# Tuning an antibody Fv against the EcoEI specificity protein

The target is the specificity protein of the type I restriction enzyme EcoEI, from Bacillota, or possibly one domain of it.

Target sequence: MKKVKLGEVATFINGYAFKPQDWSSEGKEIIRIQNLTKTSTEINYYSGTIDKKYIVEAGDILISWSGTLGVFQWRGRSAVLNQHIFKVVFDKIDIDKSYIYEIIQQVQQFLI

Starting antibody Fv: VH: QVQLVQSGAEVKKPGESVKVSCKASGYIDDDDLMHWVRQAPGQGLEWMGWIQPENGKTQYNEKFKGRVTITADKSTSTAYMELSSLRSEDTAVYYCARLSTQEGYWGQGTTVTVSS VL: DIQMTQSPSSLSASVGDRVTITCKASQNIIQLLAWYQQKPGKAPKLLISSGNKLQSGVPSRFSGSGSGTDFTLTISSLQPEDFATYFCQQSLRNRYTFGQGTKVEIK

The site combines strand residues (Phe12, Asn14, Phe86), loops (around Pro20, Trp65 to Leu69, Asn82 to His84) and helical residues (Ile33, Gln34, Phe110, Leu111). Target residues have no prefix, while H: and L: mark the antibody's heavy and light chains, each numbered sequentially.

All structures and outcomes here are computed, and none is confirmed by experiment. Each trial modifies the best design so far and is compared with it.

## Trial 1: H:Tyr27→Arg, H:Thr101→Arg, L:Ser50→Thr

Q: Is this variant expected to bind the target worse?

A: Yes, far worse, and it cannot be placed reliably. Beforehand, H:Tyr27 in CDR-H1 rests against Lys19, Pro20 and Trp23, while L:Ser50 grazes Asn14. H:Thr101 in CDR-H3 lies against Trp65 and Phe86, hydrogen-bonding to Asn14 and the Gln83 backbone. Long, charged arginines may suit neither heavy-chain setting.

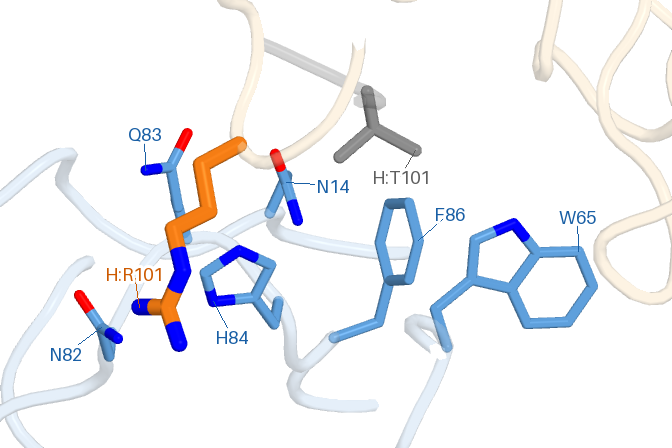
H:Thr101→Arg is overlaid on the earlier pose near Asn14, Trp65 and Phe86, with the old side chain gray, the new one orange and target residues blue. These views use one predicted model apiece and draw its polar contacts as dashes; the text follows the consensus of the predictions, so the two can differ.

## Trial 2: H:Asp31→Asn, H:Asp32→Thr

Q: Characterise the binding outcome of these substitutions.

A: Greatly impaired binding is predicted, with no dependable placement. In the starting CDR-H1, H:Asp31 touches Ile33 and His84 and hydrogen-bonds to the Ile33 backbone, while H:Asp32 bonds to His84. Neutral replacements may be poorer hydrogen-bond acceptors here.

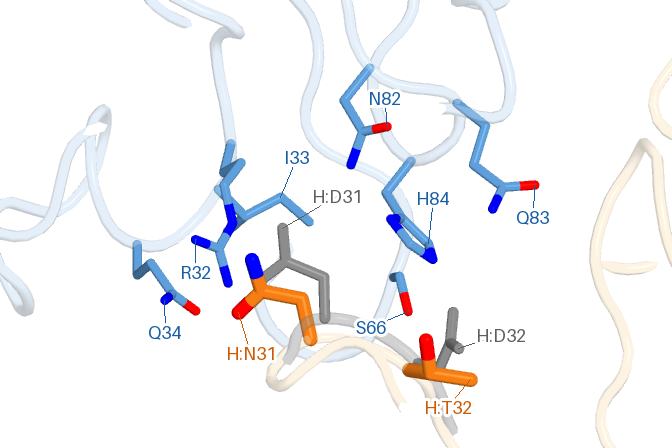
H:Asp31→Asn and H:Asp32→Thr are overlaid on the earlier pose near Ile33 and His84.

## Trial 3: H:Asp31→Leu, H:Asp32→Glu

Q: What happens to binding when the antibody carries this pair?

A: Predicted binding deteriorates sharply, and the docking is again uncertain. Leucine's side chain cannot hydrogen-bond to Ile33, and glutamate keeps its charge but lengthens the reach toward His84. Short polar side chains may fit better, though neither position is tested alone.

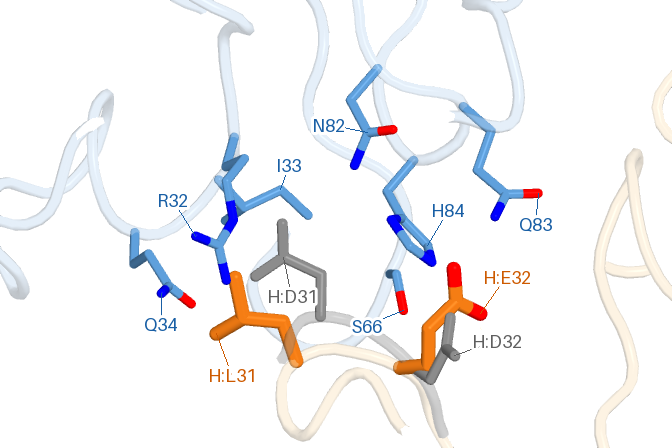
H:Asp31→Leu and H:Asp32→Glu are overlaid on the earlier pose near Ile33 and His84.

## Trial 4: H:Asp29→Glu, L:Gln31→Phe

Q: Predict the consequence of these substitutions for target engagement.

A: Probably stronger engagement, and both are carried forward. H:Glu29 keeps the hydrogen bond to Asn82 and trades His84 contact for a bond to Gln83. In CDR-L1, L:Gln31 only brushes Phe12, whereas phenylalanine meets Phe12, Trp65 and Phe86, plausibly burying aromatic surface.

The antibody also repositions. H:Asp31 gives up His84 and its Ile33 backbone bond to touch Gly67 and hydrogen-bond with Thr68, and H:Asp30 loses its salt bridge to Arg32.

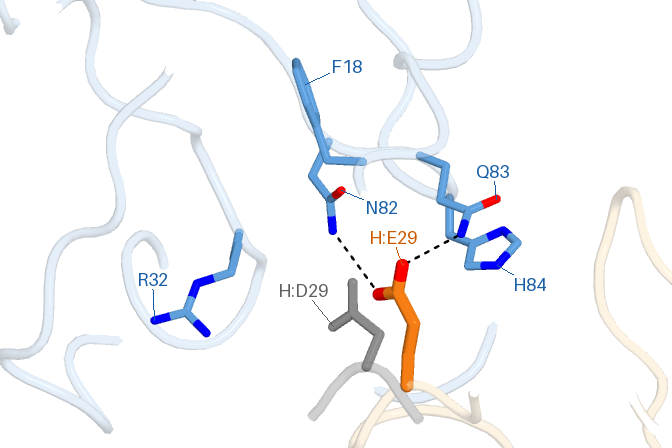
H:Asp29→Glu is shown with Asn82, Gln83 and His84.

## Trial 5: H:Gln102→His, L:Asn28→Leu, L:Arg93→Met

Q: Is this variant going to bind worse in the model?

A: Yes, much worse, with no trustworthy binding position. Beforehand, H:Gln102 hydrogen-bonds to Asn14, L:Asn28 touches Phe110, and L:Arg93 in CDR-L3 bonds to the backbone of Phe110 and Ile112. Methionine lacks arginine's hydrogen-bond donors, which may contribute.

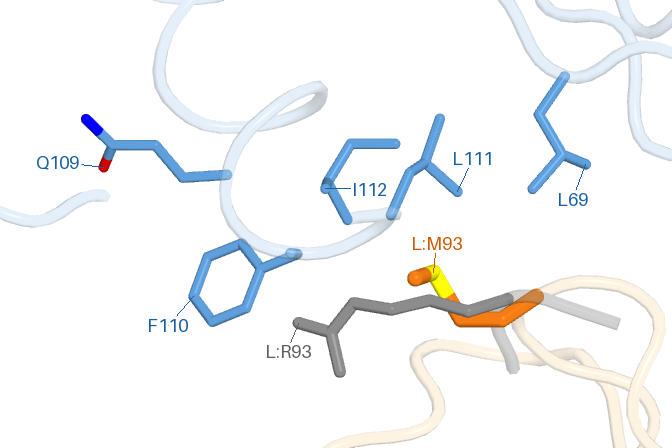
L:Arg93→Met is shown with Phe110, Leu111 and Ile112.

## Trial 6: H:Glu29→Asp, H:Pro53→Ala

Q: How would you characterise the binding outcome here?

A: Predicted binding is impaired. The shorter H:Asp29 keeps Asn82 but loses Gln83. H:Asp31 leaves Thr68 for its original partners, and the Arg32 salt bridge returns. H:53 makes no lasting contact either way, so glutamate's reach is the likelier explanation, although losing proline could alter CDR-H2.

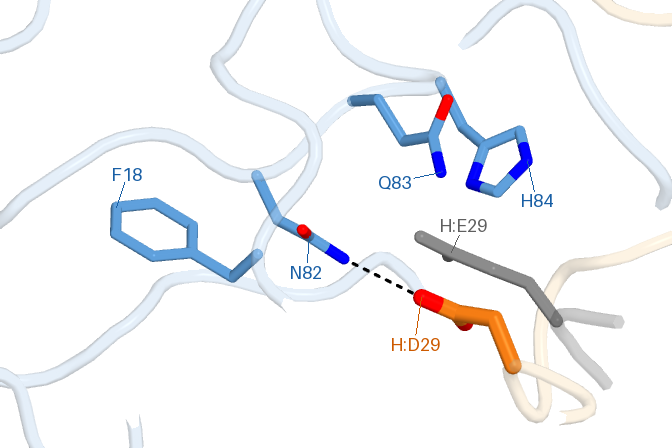
H:Glu29→Asp is shown with Asn82, Gln83 and His84.

## Trial 7: H:Glu29→Thr, H:Asp31→Ser, L:Tyr96→Lys

Q: What happens to binding with these substitutions?

A: It probably deteriorates severely, and no credible complex emerges. The heavy-chain changes remove the carboxylates from residues that bond to Asn82, Gln83 and Thr68, and the short hydroxyl replacements may not reach. L:Tyr96 only skims Ser66, though lysine there could disturb the antibody itself.

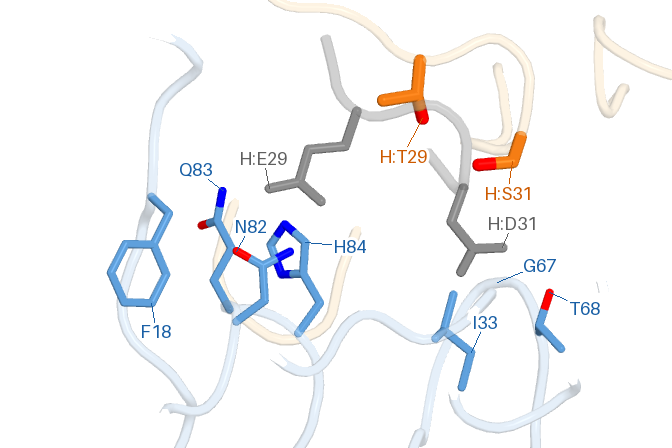
H:Glu29→Thr and H:Asp31→Ser are overlaid on the earlier pose near Thr68, Asn82 and Gln83.

## Trial 8: H:Glu29→Ser, L:Ile30→Leu

Q: Predict how these substitutions affect target engagement.

A: Probably weaker engagement. H:Ser29 loses the Asn82 and Gln83 bonds and merely grazes His84, while H:Asp31 again leaves Thr68. L:Leu30 keeps Phe110 but exchanges Trp65 for Leu6. The result is consistent with H:29 needing length, though leucine may contribute.

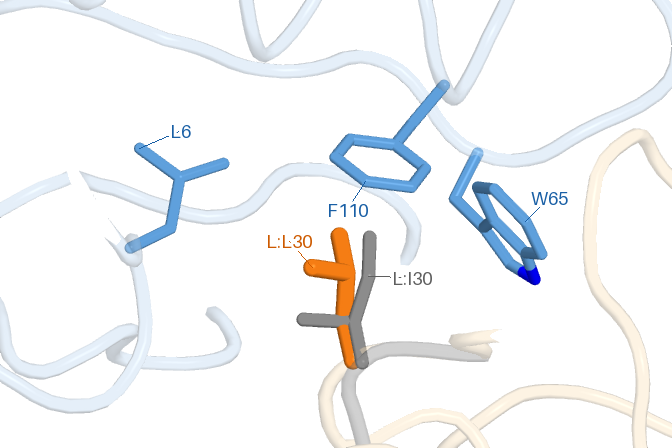
L:Ile30→Leu is shown with Leu6, Trp65 and Phe110.

## Trial 9: H:Asp31→Gly, H:Ser100→Asn, L:Arg93→Lys

Q: Is this variant predicted to bind worse?

A: Yes, far worse. H:Gly31 forfeits the Ile33 and Thr68 contacts. L:Lys93 keeps the Phe110 backbone bond but loses Ile112, suggesting that positive charge alone cannot replace arginine's broad hydrogen-bonding head. H:Asn100 gains closer contact with His84, apparently without compensating.

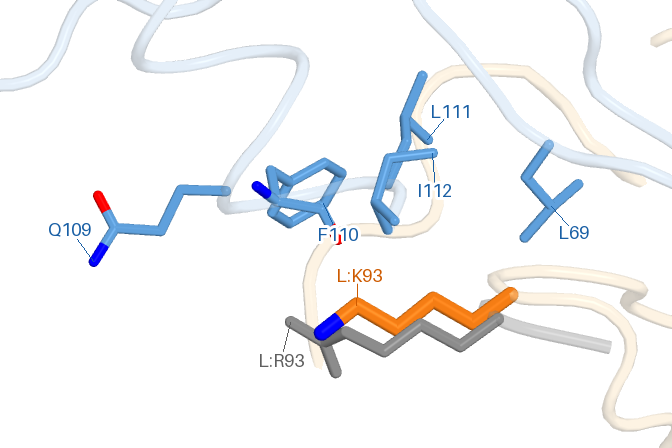
L:Arg93→Lys is shown with Phe110, Leu111 and Ile112.

## Trial 10: H:Ser100→Thr, H:Thr101→Val, L:Ile30→Met

Q: Characterise the binding outcome of this combination.

A: Improved binding is predicted, and all three are kept. H:Thr100 settles against His84, which serine only brushes. H:Val101 replaces a hydroxyl with a methyl group and adds Phe86 to its Trp65 contact. Flexible L:Met30 retains Trp65 and Phe110 while reaching Leu6 and Phe12. Elsewhere, H:Gln52 gains a hydrogen bond to Thr68. Fuller nonpolar packing probably helps, but no single substitution can be credited.

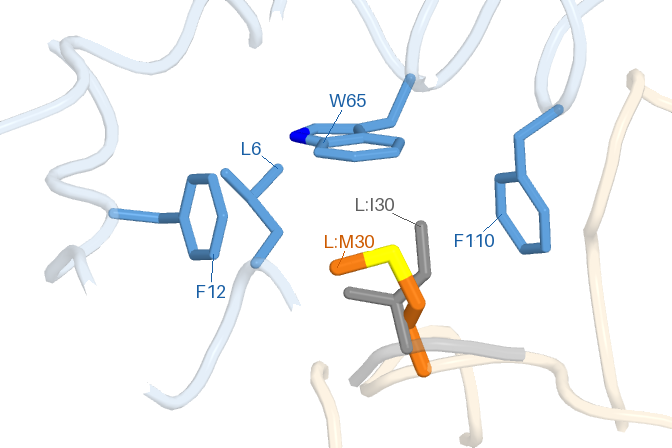
L:Ile30→Met is shown with Leu6, Phe12, Trp65 and Phe110.

## Trial 11: H:Gln102→Met, L:Leu32→Trp

Q: What happens to binding when the antibody carries these substitutions?

A: Modelled binding deteriorates greatly. H:Met102 keeps Phe86 but swaps Asn14 for Trp65, while L:Trp32 touches Phe86 instead of Trp65. H:Asp31 loses Thr68. The bulky tryptophan may crowd an already occupied patch, so extra hydrophobic surface is not automatically useful.

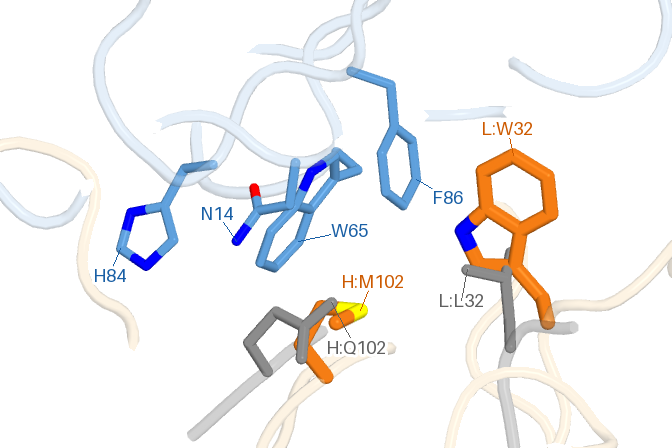
H:Gln102→Met and L:Leu32→Trp are shown with Asn14, Trp65 and Phe86.

## Trial 12: H:Gln52→Ser, L:Gly51→Gln, L:Tyr96→Phe

Q: What consequence do you predict for target engagement?

A: Probably much weaker engagement. H:Ser52 in CDR-H2 loses glutamine's hydrogen bond to Thr68, presumably being too short. The antibody shifts, and H:Asp31 also lets go of Thr68. Neither light-chain position holds a contact before or after.

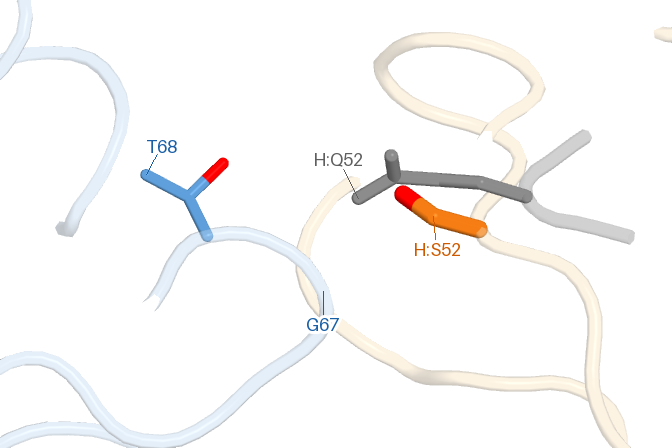
H:Gln52→Ser is shown with Gly67 and Thr68.

## Trial 13: L:Leu33→Val, L:Gly51→Gln, L:Asn52→Gly

Q: Is this variant expected to bind worse?

A: No, better, and all three are carried forward. L:Gln51 in CDR-L2 now hydrogen-bonds to the Phe12 backbone, which glycine does not. L:33 and L:52 stay clear of the target. The same glutamine makes no such bond in trial 12, so its value seems to depend on context, perhaps the pose or the smaller neighbours.

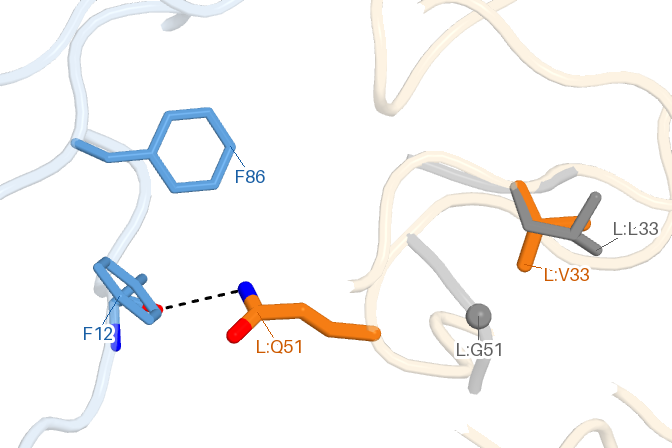
L:Gly51→Gln and L:Leu33→Val are shown with Phe12 and Phe86.

## Trial 14: H:Tyr27→Asp, H:Asp31→Ser

Q: Characterise the binding outcome of this pair.

A: Severely impaired binding is predicted. H:Asp27 trades Pro20 contact for a salt bridge to Lys19. H:Ser31 loses the Thr68 backbone bond and only skims Ile33. The bonds from H:Glu29 to Gln83 and H:Asp30 to Gln34 also disappear, and the new salt bridge seems unable to offset this loosening of CDR-H1.

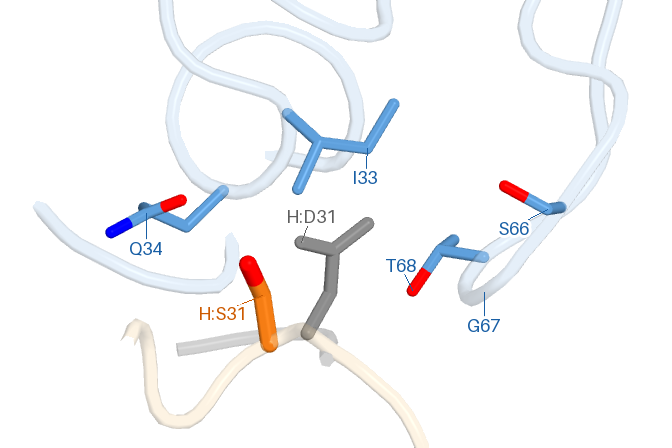
H:Asp31→Ser is shown with Ile33, Gln34, Gly67 and Thr68.

## Trial 15: H:Tyr27→Leu, H:Glu103→Tyr, L:Ser91→Gly

Q: What happens to binding of the target with these changes?

A: It probably deteriorates. H:Leu27 preserves the Pro20 contact, H:Tyr103 lies closer against His84 than glutamate, and L:Gly91 loses a faint touch on Trp65. These direct changes explain little. Losses elsewhere may matter more: H:Glu29 from Gln83, H:Thr100 from His84 and L:Asn94 from Ser66.

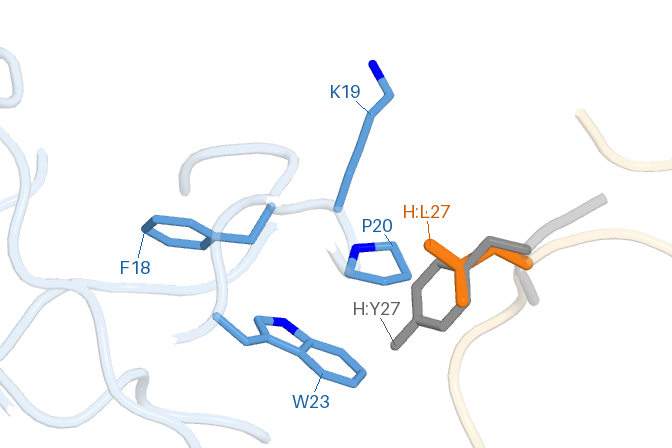
H:Tyr27→Leu is shown with Lys19, Pro20 and Trp23.

## Trial 16: H:Tyr27→Trp, L:Ile29→Gln, L:Asn94→Gly

Q: Predict the consequence of these substitutions for engagement.

A: Probably far weaker engagement. H:Trp27, though larger, loses Pro20, and L:Gln29 loses a slight contact with Phe110. L:Gly94 gives up asparagine's Gly67 backbone bond and close fit against Ser66 and Leu69. With H:Asp31 and H:Gln52 also releasing Thr68, a weaker hold on that loop is a plausible cause.

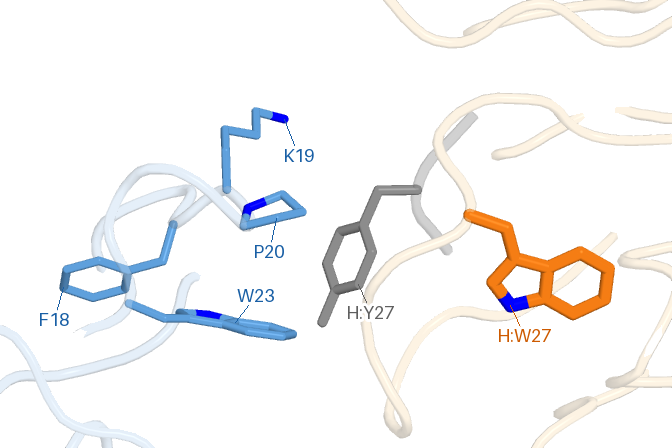
H:Tyr27→Trp is shown with Lys19, Pro20 and Trp23.

## Trial 17: H:Gln52→Leu, L:Ile29→Asn, L:Leu92→Ser

Q: Is this variant going to bind worse in the prediction?

A: Yes, much worse. Leucine at H:52 cannot supply the hydrogen bond to Thr68. L:Ser92 loses leucine's packing with Phe110, and L:Asn29 no longer brushes that ring. H:Asp31 also loses Thr68, and H:Val101 loses Trp65. The changes appear to mismatch both regions, offering a nonpolar group to a hydroxyl and polar groups to an aromatic ring.

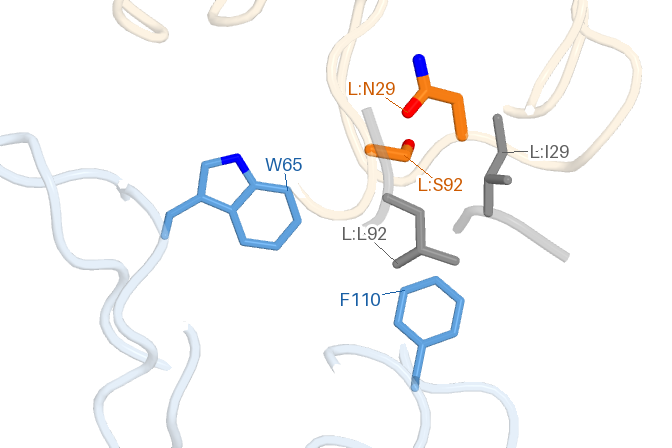
L:Leu92→Ser and L:Ile29→Asn are shown with Trp65 and Phe110.

## Trial 18: H:Asp30→Glu, L:Ser91→Val, L:Arg93→Asn

Q: How would you characterise this variant's binding?

A: Predicted binding is greatly impaired. H:Glu30 exchanges the Gln34 hydrogen bond for a salt bridge to Arg32, and L:Val91 no longer grazes Trp65. The shorter L:Asn93 keeps the Phe110 backbone bond but loses those to Leu111 and Ile112. The antibody moves, breaking the Thr68 bonds from H:Asp31 and H:Gln52, and these losses probably outweigh the salt bridge.

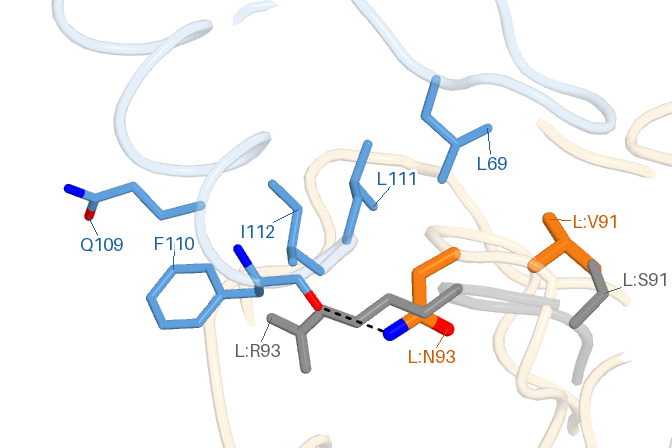
L:Arg93→Asn and L:Ser91→Val are shown with Phe110, Leu111 and Ile112.

## The resulting design

The best design overall comes from trial 13 and combines the substitutions of trials 4, 10 and 13. Its interface is confidently modelled, and its predicted binding is far better than that of the starting antibody.

Its sequence: VH: QVQLVQSGAEVKKPGESVKVSCKASGYIEDDDLMHWVRQAPGQGLEWMGWIQPENGKTQYNEKFKGRVTITADKSTSTAYMELSSLRSEDTAVYYCARLTVQEGYWGQGTTVTVSS VL: DIQMTQSPSSLSASVGDRVTITCKASQNIMFLVAWYQQKPGKAPKLLISSQGKLQSGVPSRFSGSGSGTDFTLTISSLQPEDFATYFCQQSLRNRYTFGQGTKVEIK

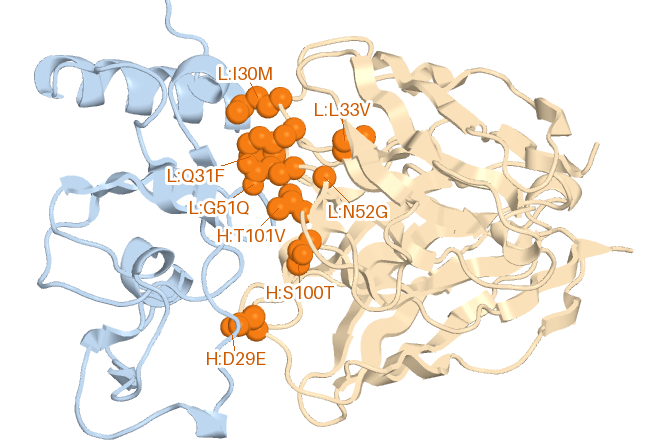
The whole complex is shown with the target pale blue, the antibody pale orange and side chains differing from the start as orange spheres.

## What this target wants from a binder

Because every trial combines substitutions, preferences at single positions remain inferences.

The predictions favor nonpolar side chains over the patch formed by Leu6, Phe12, Trp65, Phe86 and Phe110. Flexible L:Met30 and aromatic L:Phe31 cover much of it, supported by the aliphatic L:Leu32, L:Leu92 and H:Val101. Nearby, H:Thr100 meets His84, and farther out H:Tyr27 rests on Pro20.

Around that patch, they favor polar groups with the right reach: H:Glu29 for Asn82 and Gln83, H:Asp30 for Gln34, H:Gln102 for Asn14, L:Gln51 for the Phe12 backbone, and L:Arg93 for the backbone from Phe110 to Ile112. The Gly67–Thr68 loop, held by H:Asp31, H:Gln52 and L:Asn94, looks especially important, since many poorer variants lose their bonds to Thr68.

The predictions disfavor shortening H:29, replacing H:Asp31, H:Gln52 or L:Arg93, and putting tryptophan at L:32 or arginine at H:101. They also argue against pursuing salt bridges to Arg32 or Lys19 at the expense of this hydrogen-bond network.